Side-chain preferences of a minibinder against an SCP2 domain from Haloarculaceae

A methionine on one of the target's helices lies at the heart of this site, with nonpolar residues beside it and glutamines, serines and aspartates around the edge. The target is an SCP2 sterol-binding domain-containing protein from Haloarculaceae, possibly one domain of it, and the binder is a 65-residue miniprotein. Every statement about binding rests on a computed assessment of a predicted structure, and nothing here is measured.

Target sequence: MAIDIVNEREAWINEWMNKVNTESDYHETGQGWGEGFNGDFVFEVEVDDEYQEAKQYTDDDIENGIAFFAEVSDGEVHDATPIDVDDIAEYDYGFNYHGTYSNWKELIKQNIGPIDGLMSGQFEIEGDMQKILQWSDGASSLANASGMVETSFPEEEA

Starting binder sequence: MVRYEEMNPAEQAQYENYRPFREAFFEAVAEGEMPEGQRRRAERILENFGEDFFRRVRERLEREQ

Co-folded model of the target and the binder:
């Protein structure tokens, strides 16, 4: 059953975590991640025109975008949960990977890789770029897992 | 071979997104912190992006000549 990342956030991020841990090769490509540094992520989806079309209801928690906090280390996602974008600064993350909803759709559809997205300017990151490059296979595994989630894009079905 | 001032504003912005990754890569290699397999993959990603980016800038410059 397809999951809507905007309107079914908790289900989406939980399925992503399941795909990373059970279907991806992240157990191999993520080995050592977070050793000696904070490997936890915020993933932030920013508002654009398509985001406004994707929302199916008005809710203060999703009005200014959506975000997720994920505890990630040593080849595993240990926990993943939606968070309010207004609360991001309250979370102890080592990395914040953010871009517009339209760009996130391209990543989920596997049309762009996660590092390519940073270099093109479609995404931005807060965090240690050397770590991202050292674990570039790990970044790819996490992004590939998002493509393993059967995602619904209702704004495209109109 | 493309100078920064030859880039238009959009190209300059994209270059400024790319440059820190290239610098981080070379710094990690110089410090011995990039195992061979990781180095090759990161290098390929950076080379592919760089070649495509600078090709697009050169093609624009030739069209506007």
């Amino acid at each position: 059953m397809a999951i809507d990342i905007v309107n079914e956030r908790e289900a989406w991020i939980n399925e992503w975590m399941n795909k990373v841990n059970t279907e991806s090769d992240y157990h191999e490509t993520g080995q050592g991640w977070g050793e000696g540094f904070n490997g936890d992520f915020v993933f932030e989806v920013e508002v654009d025109d398509e985001y406004q079309e994707a929302k199916q209801y008005t809710d203060d928690d999703i009005e200014n975008g959506i975000a997720f906090f994920a505890e990630v280390s040593d080849g595993e996602v240990h926990d993943a949960t939606p968070i309010d974008v207004d609360d991001i600064a309250e979370y102890d993350y080592g990395f914040n990977y953010h871009g517009t909803y339209s760009n996130w759709k391209e990543l989920i559809k596997q049309n762009i890789g996660p590092i390519d997205g940073l270099m093109s300017g479609q995404f931005e990151i807060e965090g240690d770029m050397q770590k991202i490059l050292q674990w570039s296979d790990g970044a790819s595994s996490l992004a590939n897992a998002s493509g393993m989630v059967e995602t619904s894009f209702p704004e495209e079905e109109a | 071979m493309v100078r920064y001032e030859e880039m238009n504003p959009a190209e300059q912005a994209q270059y400024e997104n790319y440059r820190p990754f290239r610098e981080a890569f070379f710094e990690a290699v110089a410090e011995g912190e990039m195992p061979e397999g990781q180095r090759r993959r990161a290098e390929r990603i950076l080379e592919n992006f760089g070649e495509d980016f600078f090709r697009r800038v050169r093609e624009r410059l030739e069209r506007e000549q």

The methionine is target M119. In the starting model, binder N17, Y18 and F21 on helix 1 and F49 on helix 2 gather around it, while the loop between these helices lies by target Q134. Each variant is made from, and compared with, the best design so far, called the current lead.

A24K puts a lysine in binder helix 1, where the alanine only grazes target M129, Q130 and L133. The variant scores below the current lead, the starting design. It has no reliably predicted binding mode, but a long, charged side chain may be hard to fit into this close, partly nonpolar space.

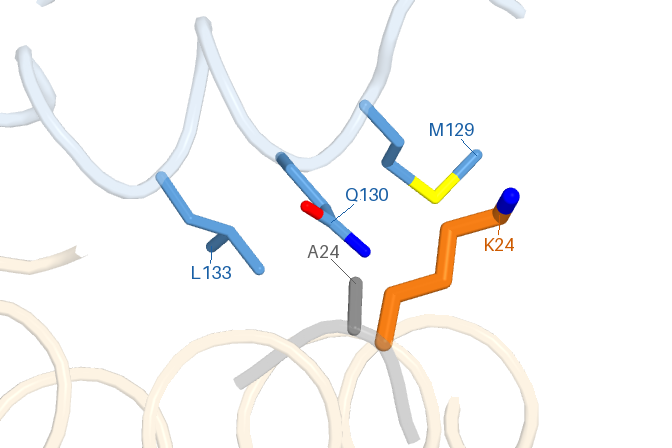
A24K beside target M129, Q130 and L133, with the old side chain in gray, the new one in orange and target residues in blue. Throughout, dashed lines are the polar contacts of just the one model drawn; the text counts only contacts that most of the models share.

F49I replaces the helix 2 phenylalanine that rests against target M119 and S120. This mutation is predicted to be damaging, and the binder's placement becomes uncertain. Isoleucine is still hydrophobic, but it probably cannot cover the same surface as a flat ring.

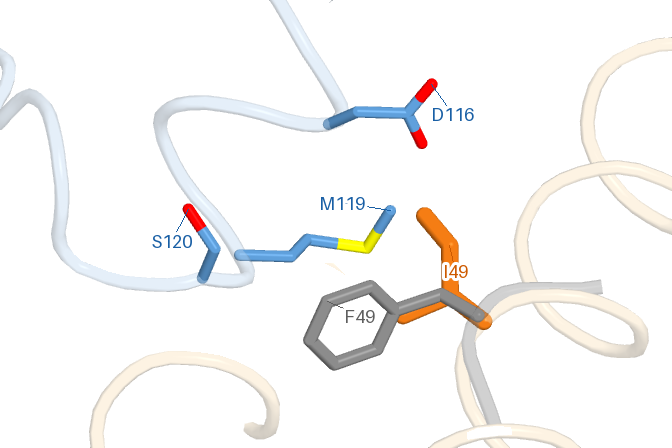
F49I, laid onto the earlier design's pose, with target D116, M119 and S120.

N17Y enlarges a helix 1 asparagine that touches target M119. The result scores below the current lead. No dependable model of the complex emerges, so crowding by the bulky ring is only a possible explanation.

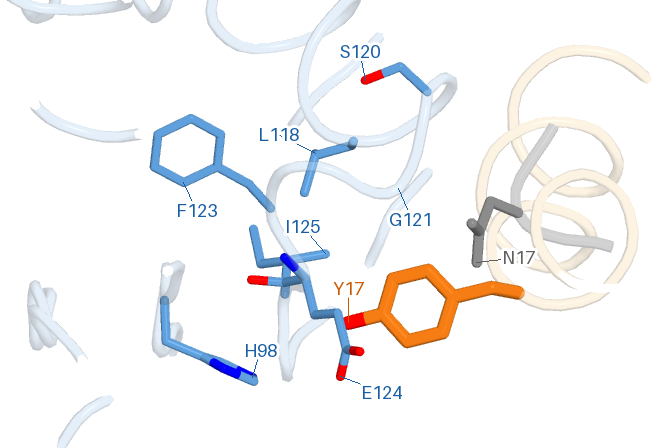
N17Y, laid onto the earlier design's pose, with target H98, L118, S120, G121, F123, E124 and I125.

F49V tries valine in place of the binder ring that lies on target M119 and S120. It too is predicted to be damaging and leaves the docking unresolved. Valine and isoleucine both branch near the backbone, so lost reach and a weaker preference for helix could each contribute.

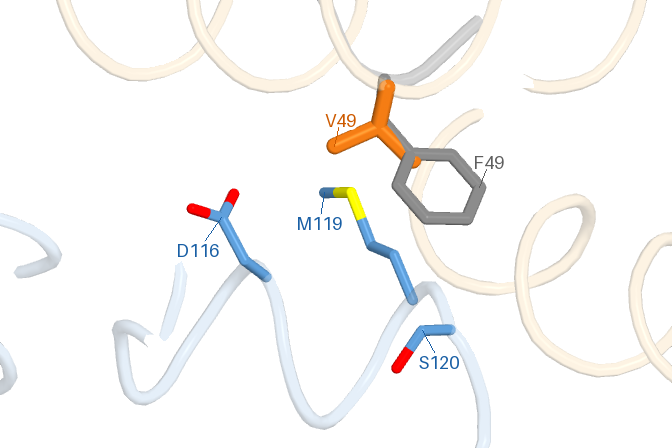
F49V with target D116, M119 and S120.

F25T changes a helix 1 phenylalanine that has only marginal contact with target L133. The variant scores below the current lead, with no trustworthy placement. So little contact hardly explains the loss; the ring may instead support the binder's own fold.

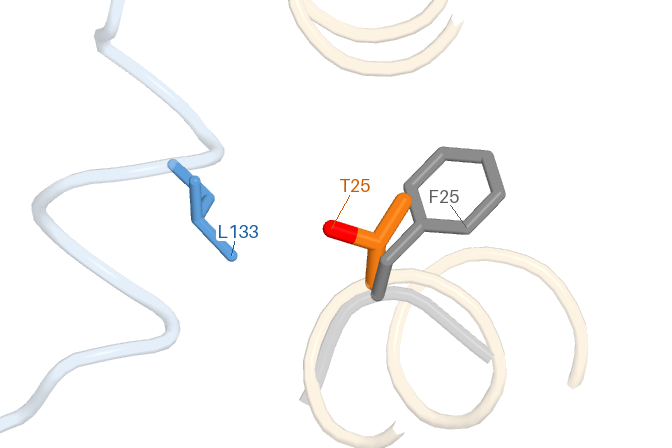
F25T with target L133.

Q14I makes a nonpolar residue of the helix 1 glutamine that leans on target S120. The mutation is predicted to be tolerated, scoring about level with the current lead, and is not kept. Its model is too uncertain to show what the isoleucine touches.

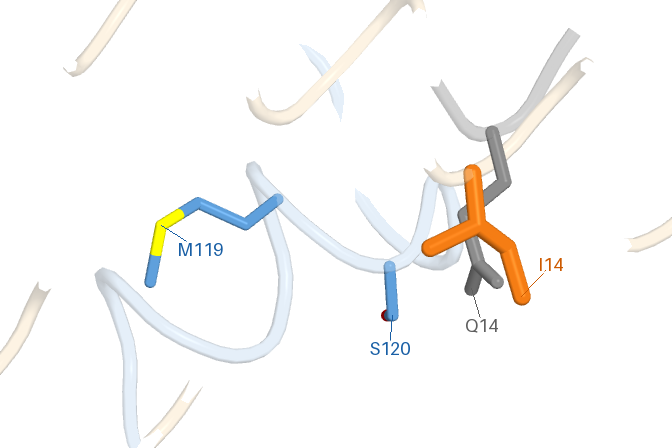
Q14I with target M119 and S120.

F21W enlarges the helix 1 ring that sits among target L118, M119, M129 and L133. This variant scores far above the starting design and becomes the current lead. The tryptophan keeps those neighbors and also reaches target I125 and I132, which suggests that the larger indole fills a hydrophobic pocket that phenylalanine leaves partly empty. Nearby, binder Y18 gains a backbone-to-backbone hydrogen bond with target M119, and binder N17 shifts from M119 to S120. A hydrogen bond between binder E27 and target Q130 is lost.

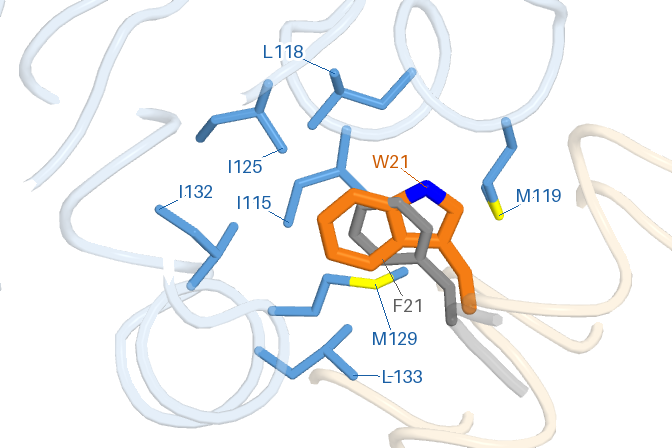
F21W with target I115, L118, M119, I125, M129, I132 and L133.

L46R introduces a charge in helix 2, at a leucine that just brushes target M119. It is predicted to be severely damaging, and the binder finds no convincing position. The leucine may help hold the binder's helices together next to the nonpolar center of the interface, where arginine would be costly to bury.

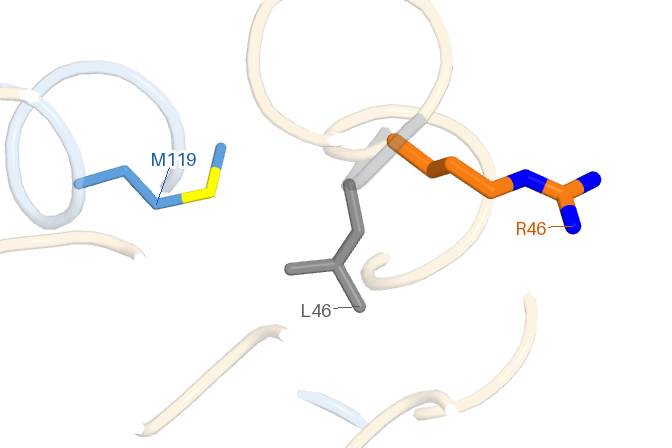
L46R, laid onto the earlier design's pose, with target M119.

Q38I replaces a helix 2 glutamine that lies against target Q134 and hydrogen bonds to its backbone. The variant scores far below the current lead. Its binding mode is unresolved, but an isoleucine side chain cannot make that bond, and the loss of this polar anchor is a plausible cause.

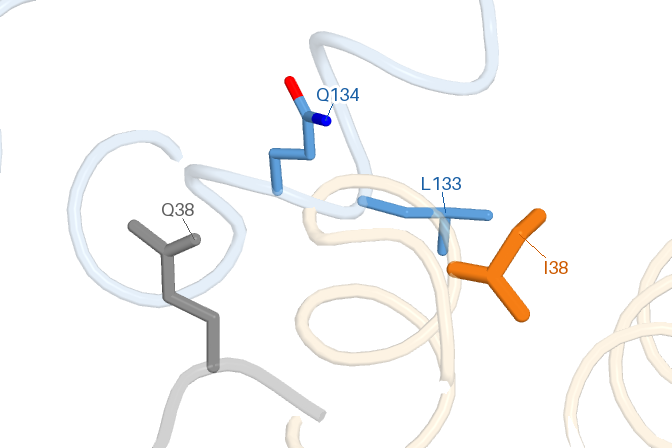
Q38I, laid onto the earlier design's pose, with target L133 and Q134.

E33N alters the binder loop, at a residue joined to target Q134 by a backbone hydrogen bond. The mutation is predicted to be advantageous, and the current lead now carries F21W+E33N. That bond persists, and new hydrogen bonds link binder E31 to target Q130 and binder R41 to target S140. The benefit may therefore be indirect: asparagine suits many turn shapes and could settle the loop, and it also removes a negative charge near an acidic target.

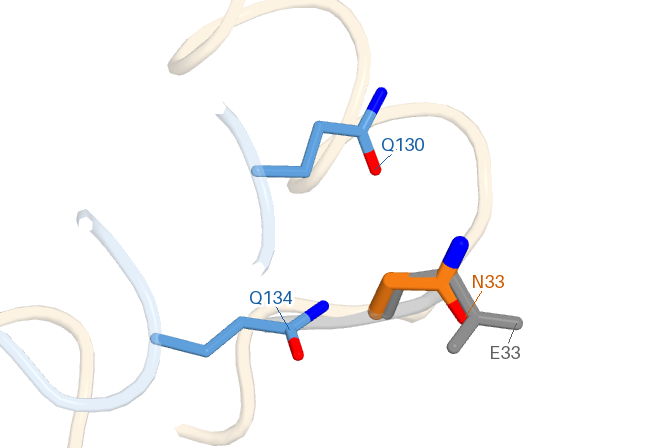
E33N with target Q130 and Q134.

Q14E+R41K changes both helices. In the current lead, binder Q14 only skims target M119 and S120, while binder R41 contacts target S136 and D137, with a salt bridge to D137 and a hydrogen bond to S140. The pair scores above the current lead, and both mutations are carried forward. E14 rests on S120, K41 keeps the salt bridge but gives up S136 and S140, and binder F49 gains contact with target D116. Closer seating around S120 may help, but neither mutation can be credited alone.

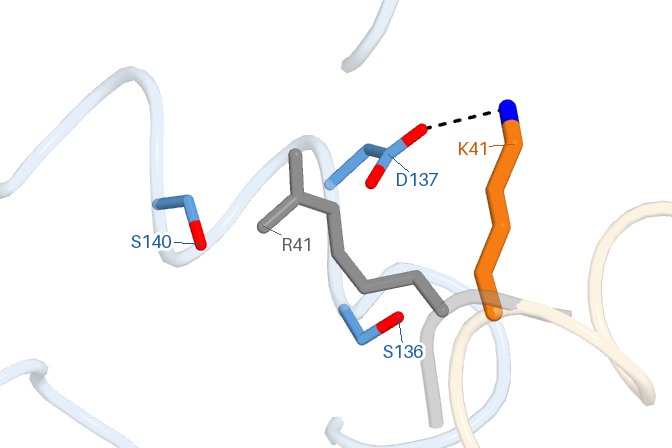
R41K with target S136, D137 and S140.

I45Q puts a polar side chain in helix 2, where the binder's isoleucine meets target I115. This is predicted to be damaging. Glutamine still reaches I115, so the likely cost lies in the quality of the contact, since an amide is a poorer partner for a hydrocarbon side chain than another isoleucine is.

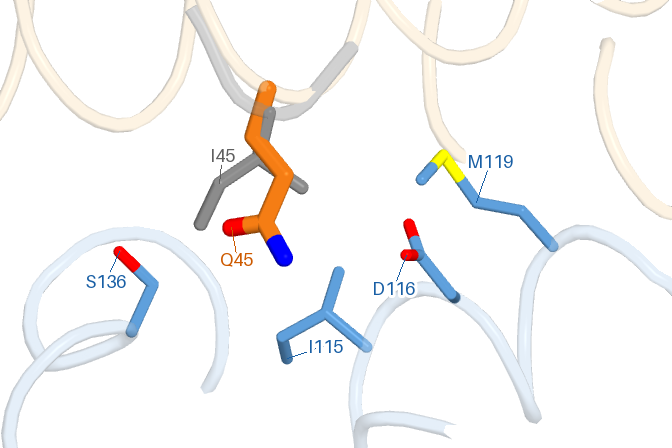
I45Q with target I115, D116, M119 and S136.

E14A trims the binder glutamate that rests on target S120. The variant scores below the current lead. Alanine leaves S120 and only grazes target M119, and binder F49 loses its contact with target D116. Because glutamine and isoleucine score about equally here in the starting design, the position may need side-chain size more than a particular charge.

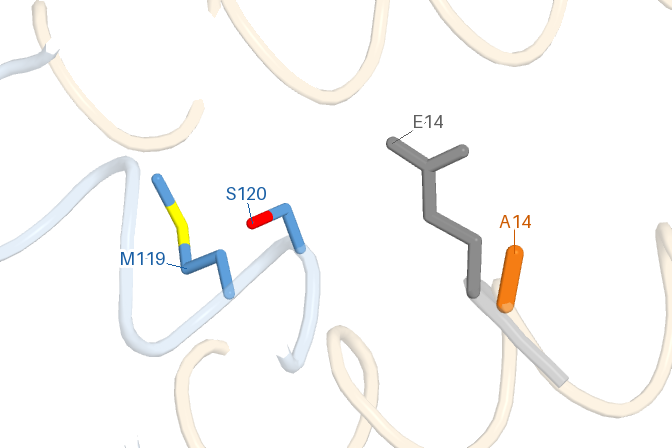
E14A with target M119 and S120.

A10S+P20E changes two residues of helix 1: A10 has no lasting contact with the target, and P20 lightly touches target M129. Together they are predicted to be damaging. S10 stays clear of the target and E20 makes fuller contact with M129, but binder N17 loses its hold on target S120 and G121. Removing the proline may reshape the helix, or the acid may suit the methionine poorly, although the two mutations are not tested separately.

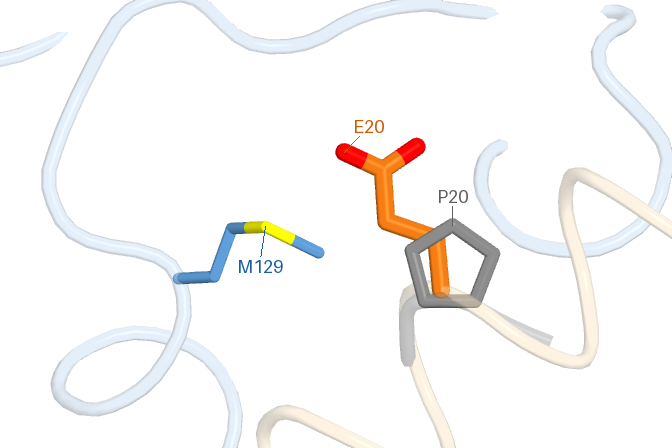
P20E with target M129.

Y18V replaces the helix 1 tyrosine that lies against target M119 and shares a backbone hydrogen bond with it. This variant scores far below the current lead and cannot be placed with confidence. Valine retains the backbone groups needed for the bond, so the missing side-chain surface is the likelier problem.

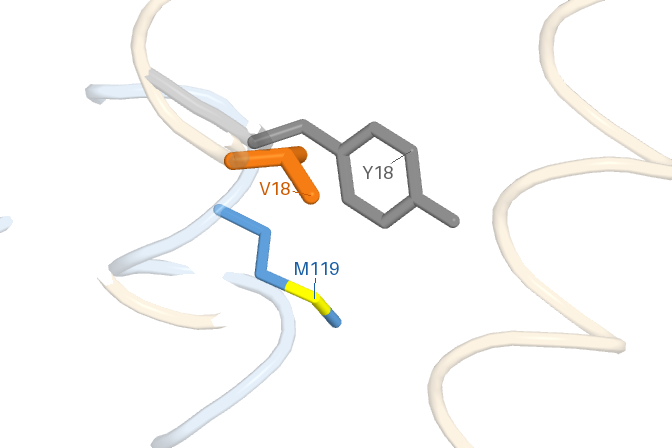
Y18V, laid onto the earlier design's pose, with target M119.

Y18L puts a leucine at the same binder position, in place of the tyrosine on target M119. The mutation is predicted to be severely damaging, again without a dependable binding mode. Leucine is longer than valine and well suited to helices, so hydrophobicity alone seems insufficient. The tyrosine ring probably matters, as aromatic faces associate well with methionine sulfur, though a role for its hydroxyl is not excluded.

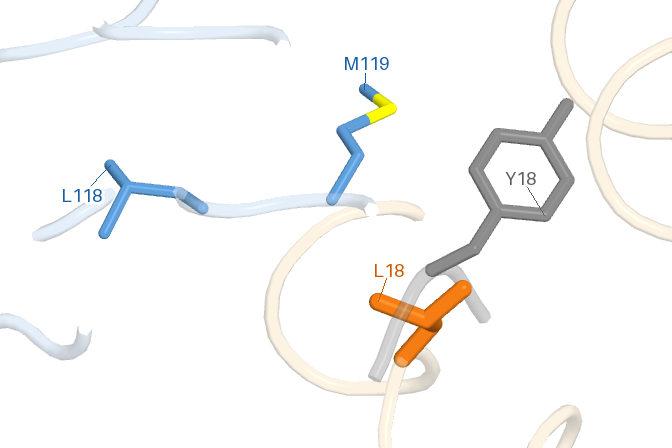
Y18L with target L118 and M119.

N33Q+F49Y lengthens the loop residue that makes a backbone hydrogen bond to target Q134 and adds a hydroxyl to the binder ring on target D116, M119 and S120. The combination scores below the current lead. Those contacts all survive, and Y49 adds a hydrogen bond to the S120 backbone, so the contacts do not explain the decline. Glutamine may suit the loop less well, as glutamate seems to, or the hydroxyl may be costly to take out of water; this variant cannot tell the two apart.

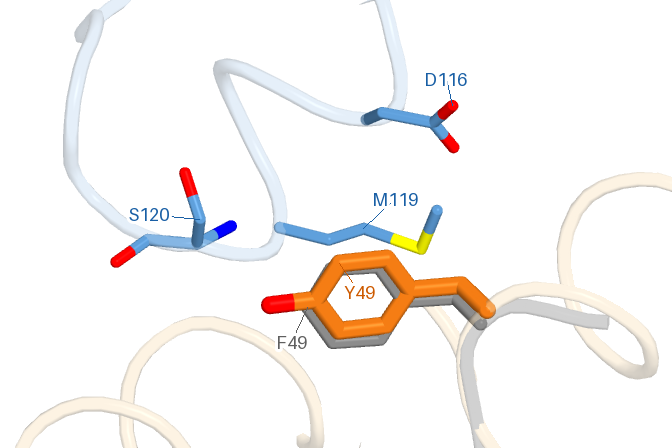
F49Y with target D116, M119 and S120.

The best design overall carries Q14E+F21W+E33N+R41K. It scores far above the starting design, and its interface is predicted with confidence.

Final binder sequence: MVRYEEMNPAEQAEYENYRPWREAFFEAVAEGNMPEGQRRKAERILENFGEDFFRRVRERLEREQ

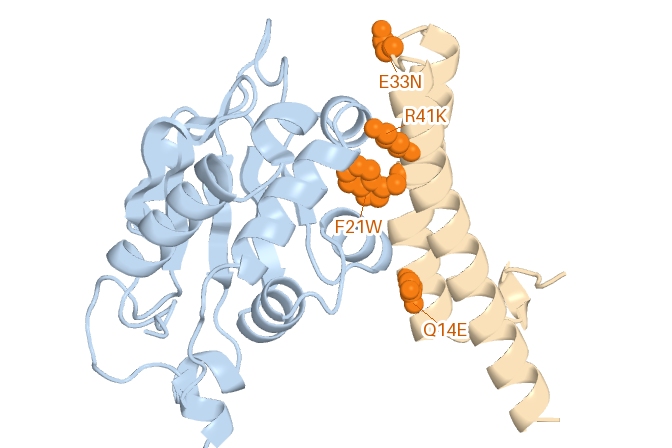
The final complex, with the target in pale blue, the binder in pale orange and the side chains that differ from the start as orange spheres.

The predictions favor a binder that surrounds target M119 with aromatic rings. Tryptophan at binder position 21 brings the largest computed gain and fills the pocket lined by target L118, M119, I125, M129, I132 and L133. Binder Y18 and F49 complete this center, and the aliphatic replacements tried at either position score lower. Next to them, the models prefer a hydrophobic I45 against target I115, a small A24 by target M129, and retention of binder F25 and L46 despite their slight contact with the target.

At the rim, the predictions favor polar binder residues: Q38 and N33 at target Q134, E31 at target Q130, a positive side chain at position 41 facing target D137, and N17 by target S120 and G121, with something larger than alanine at position 14. They argue against long, charged residues at binder positions 24 and 46, a bulky ring at 17, a polar residue at 45 and a nonpolar one at 38. An added contact or hydrogen bond does not by itself signal better predicted binding.